The target was an Aspergillus protein containing a flavin reductase-like domain. The site on it combined helical surface with a largely polar loop, and the binder was a 120-residue nanobody.

Target sequence: MPLKREQEQDQLHGQSQFRPYPTHKVNRMLEPGPVVLVTTGSLADRTHNIMTMGFHMMIQHEEPTLIGACIGPWDKSFDNLRRTGQCVLAVPAAELLEQVVDIGNCSGETVDKWEAFGMIPVEPPVLPLPPQTDPESGDGEEKGEGYMKQVKNARAPLVGGKDIIANIQCVVHDRTLVATYNLWVLRVVGAWVNRDLDLDYGQSNQESPEYCGAVGGGKKQMRMVHHRGDGRFVVDGEELDLRQRMIKWEEFQD

Starting nanobody: QVQLQESGGGLVQPGGSLRLSCAASGFTNSSYVYYWVRQAPEKGLEWVSTIVPNSSTTYYKDSVKGRFTVSRDNAKNTLYLQMNSLKPEDAAQYYCATDEREGRKITSYRGQGTQVTVSS

The predicted pose of the binder on its target:
């Protein structure tokens, strides 16, 4: 019965633009975003830890803002995250790439990685708790004390320093898939960006590069880093601005 | 199994020097980093120095920076800590340690240590 195998070979040969790729390497083509640092524990209790993570995804950007993250029991941060229900995702700039790699290669059992790799822990600000979603709907959700306690106790440190692009403060929203897939659903409860990053201060894209010659006139370009697998990294390239081609933006901008 | 054995400890006067060695063997995979750590009596384990693979980068605790130098001889698979200008507060049992990756798991290993005593 070779016909079925021949048809499968013809299908593969009909894809002359493509060659087979190992399935266990597919993550290298799909990396959803930059490599990040994850902080857990508490600075006040000296239980704080830091790890490198590449497996994360946005689940939902509107409130509640949700992030999926894969953090497994082989990392010290897992136990911290189980106990405290809180973490920070910090986005490093390319200038920190060597420290990011070194942090990812270390267990934290023997050494304090913050000190060993010159990372700066910063106590997070106390933020107002978000309002409960629909408290008068009668949903019967038991989100009062447990959720409020998590947000009050979100004490995992931010990562300080000039080469950190952003800090994203999270609490655990859903842990039902942790036992099966090491998948945590995190809710964002605070976020800060480096003052040198020109993102959203006044809704203005106001780099004003009237400076001629070699001097950059605006905010520092901060480039994220992406792991290609096998220890190779790429940094962000040039920004392309296609905002004027966004038909939805023009249609809904009243 | 990873094996680490320290040597070179001893008694030295304040201001003196010692060079510690750590012989490493038994790796099943590449080791990623090596550490020197120390423990004084009735105190916790304290990080001193780190050297990363290929000896490209070194890190030091602030209190020893400029006085201690970590290095590695890959041909001998040996780690060194040159300690100069020793102070009484440097007296401790010194250990070398490493992390080894096996799949997703990183396991820490530590030697039995060598004693450094600083007294006049």
């Amino acid at each position: 019965m070779p016909l079925k195998r021949e048809q499968e070979q013809d299908q593969l040969h009909g894809q002359s633009q493509f060659r087979p790729y190992p399935t266990h390497k597919v993550n290298r083509m799909l990396e959803p975003g930059p490599v990040v640092l994850v902080t857990t524990g508490s600075l006040a209790d000296r239980t704080h830890n830091i790890m490198t993570m590449g497996f994360h995804m946005m689940i939902q950007h509107e409130e509640p803002t949700l992030i999926g993250a894969c953090i497994g029991p082989w990392d010290k941060s897992f136990d911290n995250l189980r106990r405290t229900g809180q973490c920070v995702l910090a986005v490093p700039a390319a200038e920190l790439l060597e420290q990011v790699v070194d942090i990812g290669n270390c267990s934290g059992e023997t050494v304090d990685k913050w000190e060993a790799f010159g990372m700066i822990p910063v106590e997070p600000p106390v933020l107002p708790l978000p309002p409960q979603t629909d408290p008068e709907s009668g949903d019967g959700e038991e989100k009062g004390e447990g959720y409020m306690k998590q947000v009050k106790n979100a004490r995992a440190p931010l990562v300080g320093g000039k080469d950190i692009i952003a800090n994203i403060q999270c609490v655990v929203h859903d842990r039902t898939l942790v036992a099966t897939y090491n998948l945590w659903v995190l809710r964002v409860v605070g976020a800060w960006v480096n003052r040198d990053l020109d993102l959203d201060y006044g809704q203005s894209n106001q780099e004003s590069p009237e400076y001629c010659g070699a001097v950059g006139g605006g905010k520092k370009q901060m480039r994220m880093v992406h792991h290609r697998g096998d220890g190779r990294f790429v940094v962000d390239g040039e920004e392309l601005d296609l905002r004027q081609r966004m038909i939805k933006w023009e249609e809904f901008q009243d | 199994q990873v094996q680490l054995q320290e040597s070179g400890g001893g008694l030295v006067q304040p201001g003196g020097s010692l060079r510690l060695s750590c012989a490493a063997s038994g790796f099943t995979n590449s080791s990623y980093v090596y550490y020197w750590v120390r423990q004084a009596p009735e105190k916790g384990l304290e990080w001193v120095s780190t050297i990363v693979p290929n000896s490209s980068t070194t890190y030091y605790k602030d209190s020893v920076k400029g006085r201690f130098t970590v290095s590695r001889d890959n041909a001998k698979n040996t780690l060194y800590l040159q300690m100069n200008s020793l102070k009484p507060e440097d007296a401790a049992q010194y250990y070398c340690a490493t992390d080894e990756r096996e799949g997703r798991k990183i396991t820490s290993y530590r030697g039995q240590g060598t004693q450094v005593t600083v007294s006049s």

The site lay mostly between target Glu98 and Gly118, with Cys106 to Val111 in the central loop and Trp74 contributed by another loop. Numbering runs sequentially along each chain, without an antibody scheme, and every substitution is in the binder. All structures and outcomes here were computed, and none was measured in an experiment.

Round 1 applied p.Val33Trp/p.Arg104Ile to the starting nanobody, the initial working design. Binder Val33 in CDR1 rested against target Cys106, and binder Arg104 in CDR3 against target Trp74. Predicted binding was far weaker, and the pair was dropped. No reliable binding arrangement emerged. Tryptophan may have been too bulky for valine's space, though this round alone could not separate the two changes.

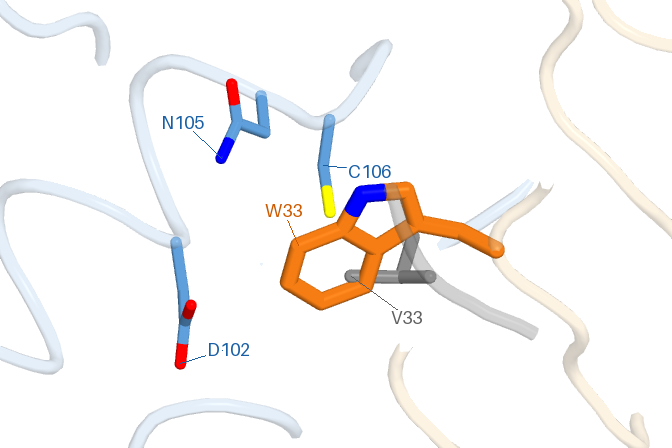
The p.Val33Trp substitution beside target Asp102, Asn105 and Cys106, with the old side chain gray, the new one orange and target residues blue. Dashes in these pictures mark polar contacts in a single prediction; the text goes by what most predictions agree on, which may be fewer bonds.

Round 2 tried p.Tyr35Asp/p.Tyr59Leu. Binder Tyr35 in CDR1 touched target Cys106 and Val111, while binder Tyr59 in CDR2 lay against target Ala116 and Phe117 and hydrogen-bonded to Asp102. The variant ranked far worse. It could not be placed with confidence, perhaps because a mostly nonpolar patch had lost its aromatic partners and now faced a charge.

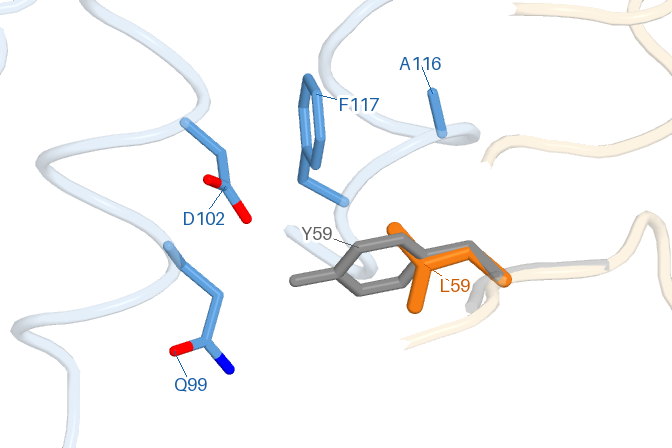
The p.Tyr59Leu substitution, overlaid on the earlier pose, with target Gln99, Asp102, Ala116 and Phe117.

In round 3 came p.Val52Asn/p.Glu100Gln. Binder Val52 in CDR2 only grazed target Asp102, and binder Glu100 in CDR3 had no lasting contact. Predicted binding was stronger, and this became the working design. The new Asn52 brushed target Glu98 and Asp102. Binder Tyr59 gained contact with target Gln99, and binder Ala97 with target Thr110, while binder Val33 left target Cys106 and binder Ser108 lost its hydrogen bond to target Ser107. A polar amide and less negative charge may both suit this acidic site, but neither substitution was tested alone.

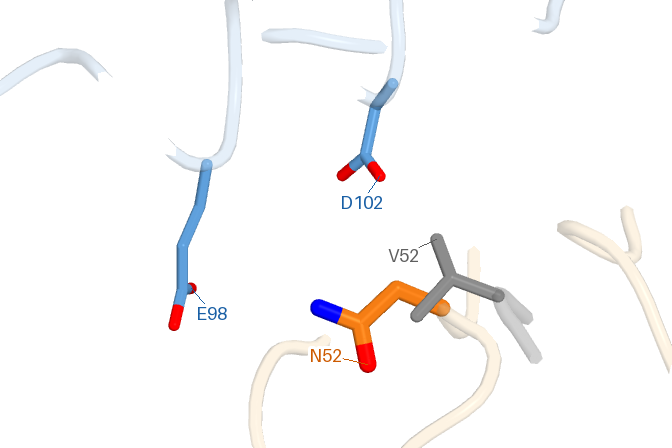
The p.Val52Asn substitution near target Glu98 and Asp102.

Round 4 introduced p.Tyr35Arg/p.Ile106Glu. Binder Tyr35 now touched target Cys106, Val111 and Phe117, and binder Ile106 in CDR3 lay along target Asn105, Cys106 and Ser107. Together the changes were expected to hurt badly. The prediction gave no dependable complex, plausibly because charged side chains are costly to bury where uncharged ones had packed.

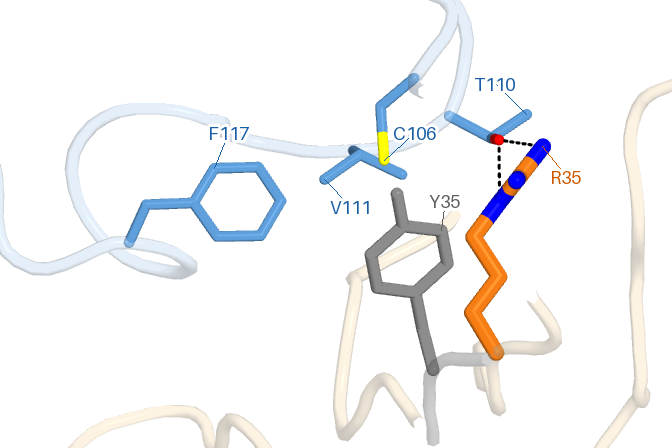
The p.Tyr35Arg substitution among target Cys106, Thr110, Val111 and Phe117.

Round 5 made a single change, p.Asn54Ser, at a CDR2 position with no persistent target contact. It ranked better and was carried forward. The serine did not engage the target either, but nearby binder Thr50 gained a hydrogen bond to the backbone of target Ala116. The benefit may have been indirect, through the way CDR2 settled.

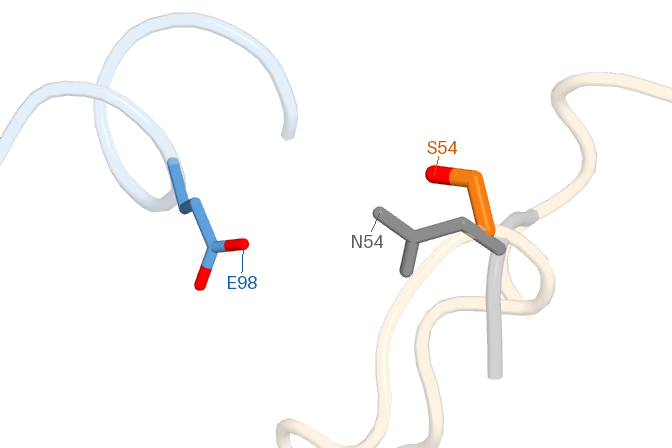
The p.Asn54Ser substitution with target Glu98.

Round 6 took p.Arg104Ile by itself, replacing the arginine that leaned on target Trp74. Predicted binding was essentially unchanged, so the arginine stayed. Isoleucine also touched target Trp74, although binder Asp99 lost its hydrogen bond to the backbone of target Ser107. Packing against the tryptophan apparently needed no positive charge, which points to p.Val33Trp as the likelier problem in round 1.

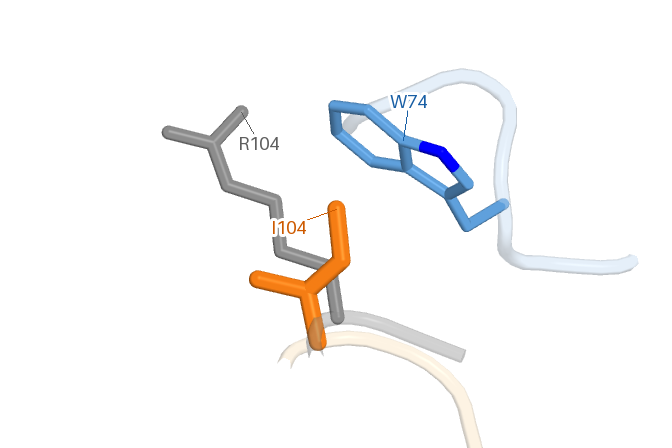
The p.Arg104Ile substitution next to target Trp74.

Round 7 tested p.Asp99Tyr in CDR3. The aspartate sat against target Cys106 and Ser107, hydrogen-bonding to both the backbone and the side chain of that serine. This variant ranked far worse and had no trustworthy pose. A compact carboxylate can accept bonds from a backbone amide and a hydroxyl together, an arrangement that a long aromatic side chain probably could not reproduce.

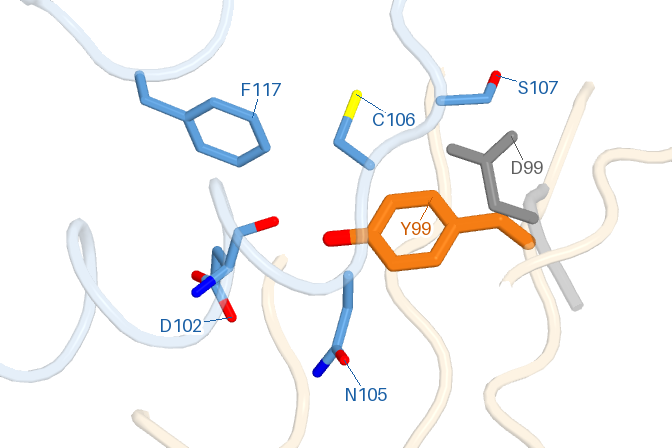
The p.Asp99Tyr substitution, overlaid on the earlier pose, with target Asp102, Asn105, Cys106, Ser107 and Phe117.

The pair in round 8 was p.Asn52Thr/p.Asp99Ser. Binder Asn52 made only glancing contact with target Asp102, whereas binder Asp99 held target Ser107. Much weaker predicted binding followed, with no convincing placement of the nanobody. Serine may be too short to replace the aspartate's bonds, though the threonine could also have contributed.

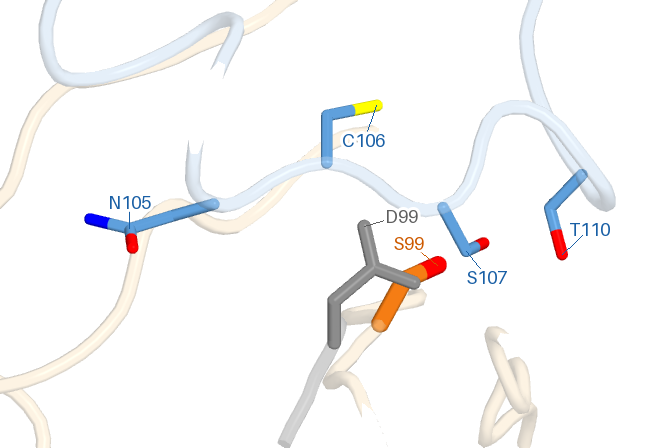
The p.Asp99Ser substitution, overlaid on the earlier pose, with target Asn105, Cys106, Ser107 and Thr110.

Round 9 turned to CDR2 with p.Thr50Trp. The threonine hydrogen-bonded to the backbone of target Ala116 and touched Phe117. The substitution was expected to hurt and was set aside. Tryptophan reached target Asp102, Val111 and Phe117 but gave up the backbone bond. Binder Val33 and Tyr35 both lost target Phe117, and Val33 also lost target Asp102. New hydrogen bonds from binder Trp47 and Tyr59, to target Glu115 and Asp102 respectively, apparently did not make up for the disturbed packing.

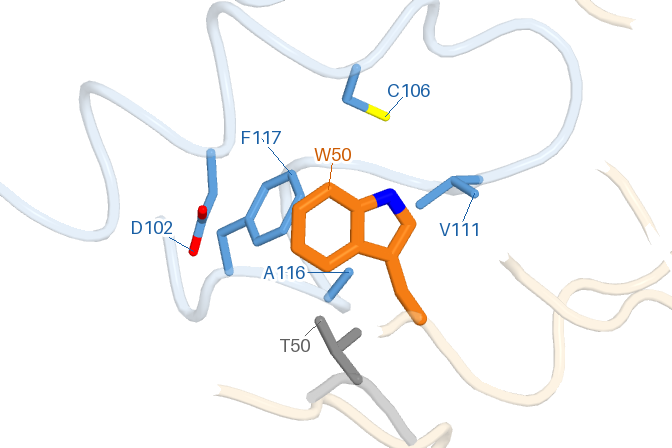
The p.Thr50Trp substitution among target Asp102, Cys106, Val111, Ala116 and Phe117.

Round 10 combined p.Asp99Val/p.Arg101Leu in CDR3, where the aspartate bonded to target Ser107 and the arginine to the backbone of target Gly104. The result ranked far worse. No credible complex was found, and a likely reason is that neither nonpolar side chain could supply those hydrogen bonds.

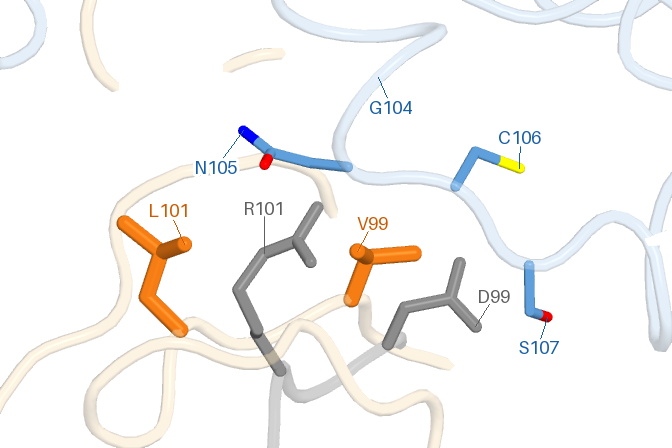
The p.Asp99Val/p.Arg101Leu pair, overlaid on the earlier pose, with target Gly104, Asn105, Cys106 and Ser107.

In round 11, p.Asp99His placed a polar ring where the aspartate met target Cys106 and Ser107. Predicted binding was far weaker. Histidine kept the packing and the backbone bond but lost the bond to the side chain of target Ser107. Target Thr110 also lost its packing with binder Val37 and gained some with binder Ser108. Simply touching this loop seemed insufficient without aspartate's shape or charge.

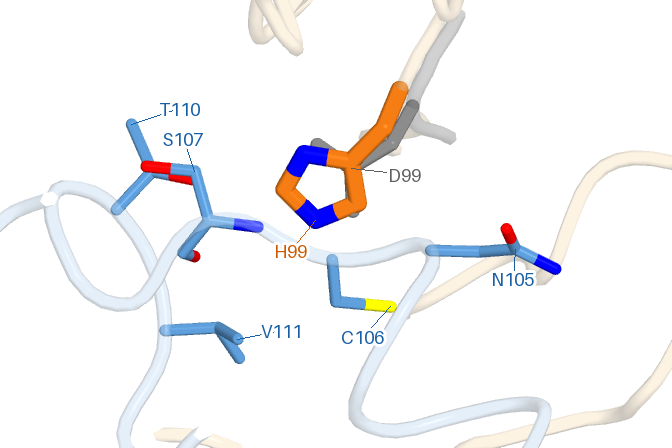
The p.Asp99His substitution beside target Asn105, Cys106, Ser107, Thr110 and Val111.

Round 12 brought p.Tyr35Met/p.Arg104Val. The tyrosine at this stage contacted target Val111, Ala116 and Phe117, and the arginine target Trp74. The pair was expected to hurt greatly, and its pose was uncertain. Since binder position 104 had tolerated isoleucine, losing the flat tyrosine ring was the more plausible cause.

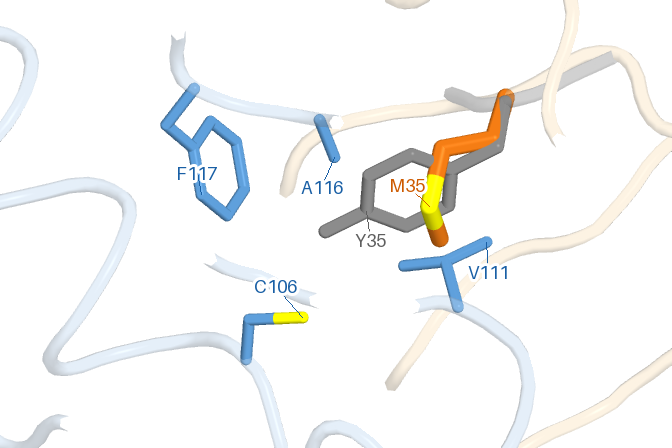
The p.Tyr35Met substitution with target Cys106, Val111, Ala116 and Phe117.

Round 13 used p.Asp99Ser/p.Arg104Val, altering the binder's partners for target Ser107 and Trp74. It ranked far worse than the working design and yielded no reliable arrangement. The single substitutions at binder position 99 suggest that the missing aspartate mattered most.

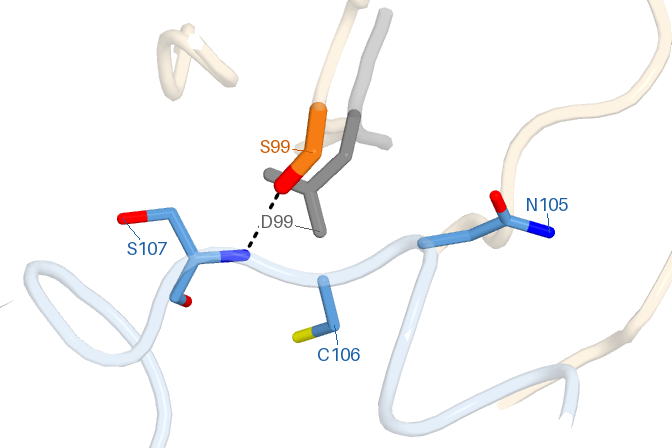
The p.Asp99Ser substitution near target Asn105, Cys106 and Ser107.

Round 14 examined p.Ser108Asp in CDR3, where the serine hydrogen-bonded to target Thr110. Predicted binding came out weaker, and the serine was retained. Aspartate still bonded to target Thr110 but also pressed against Glu109, so repulsion between like charges was a reasonable explanation.

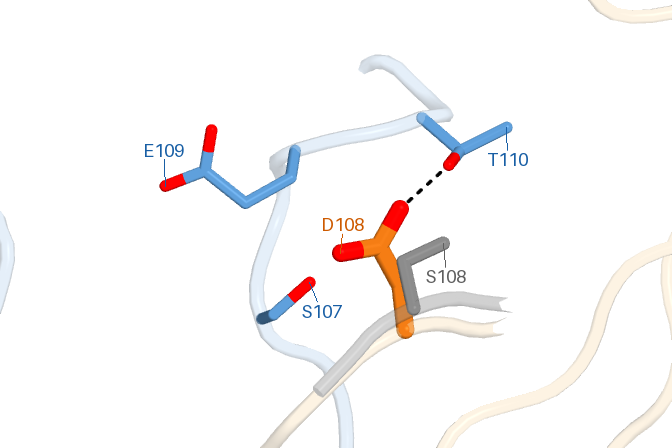
The p.Ser108Asp substitution beside target Ser107, Glu109 and Thr110.

Round 15 changed CDR1 with p.Asn29Phe/p.Tyr34Met, at positions that had no consistent contact with the target. The variant ranked better and became the working design. Neither new residue engaged the target, and binder Ile106 lost its contact with target Cys106. The contacts did not explain the gain, although a change in how CDR1 folded was possible.

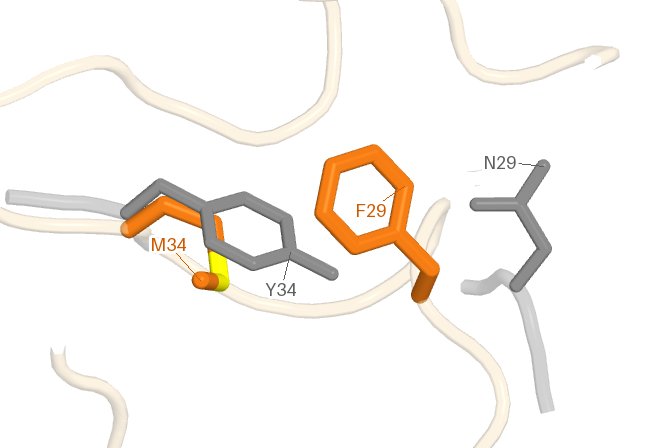
The p.Asn29Phe/p.Tyr34Met pair, with no target residue near enough to be drawn.

Round 16 applied p.Thr50Trp to this updated background, in which the threonine still bonded to the backbone of target Ala116 and touched Phe117. Here predicted binding was far weaker. Tryptophan contacted target Asp102 and Phe117, the backbone bond disappeared, and neighbouring binder residues gained and lost the same contacts as in round 9. The large ring again seemed to displace binder Val33 and Tyr35 from target Phe117.

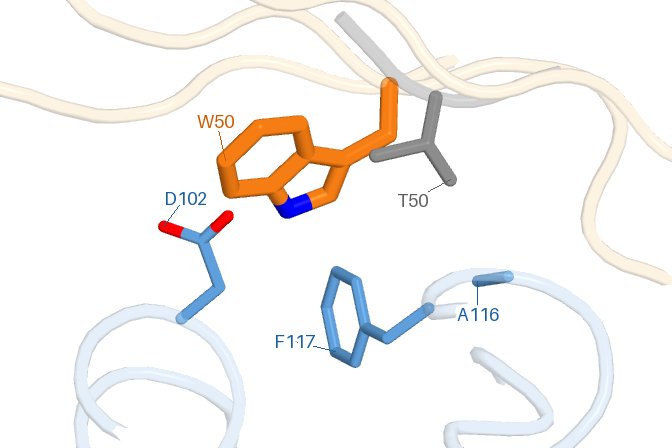
The p.Thr50Trp substitution with target Asp102, Ala116 and Phe117.

The best design overall was the one from round 15, carrying p.Asn29Phe/p.Tyr34Met/p.Val52Asn/p.Asn54Ser/p.Glu100Gln. It ranked far better than the start, and its interface was predicted with moderate confidence.

Final nanobody: QVQLQESGGGLVQPGGSLRLSCAASGFTFSSYVMYWVRQAPEKGLEWVSTINPSSSTTYYKDSVKGRFTVSRDNAKNTLYLQMNSLKPEDAAQYYCATDQREGRKITSYRGQGTQVTVSS

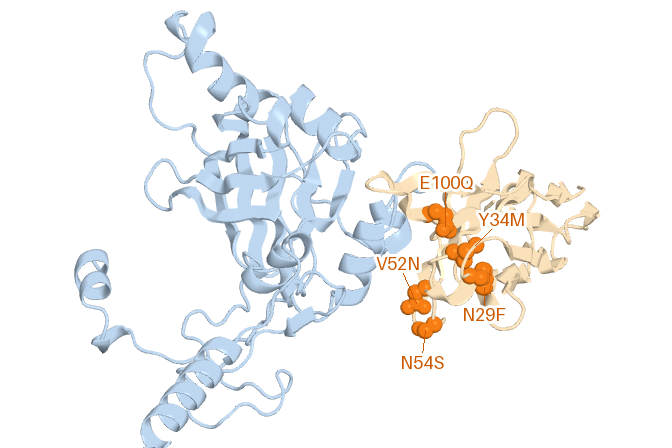
The whole final complex, with the target pale blue, the binder pale orange and side chains that differ from the start as orange spheres.

For this target, the predictions most clearly favored aspartate at binder position 99, bonded to both the backbone and side chain of target Ser107. Around target Phe117, they favored compact residues at binder Val33 and Thr50, the latter bonding to the backbone of target Ala116. They also appeared to favor aromatic rings at binder Tyr35 and Tyr59, although positions 33, 35 and 59 were only changed in pairs. Binder Ile106 lay along the target's central loop, and binder position 104 accepted either arginine or isoleucine against target Trp74. The binder's framework, never varied, added packing through Val37, Leu45 and Trp47 and a salt bridge from Lys61 to target Glu115.

The predictions disfavored replacing binder Asp99, putting tryptophan at position 50 and probably 33, adding charges to the packed surface, and placing an acid beside target Glu109. The designs they preferred kept the central residues intact and varied those at the edge of the interface or outside it.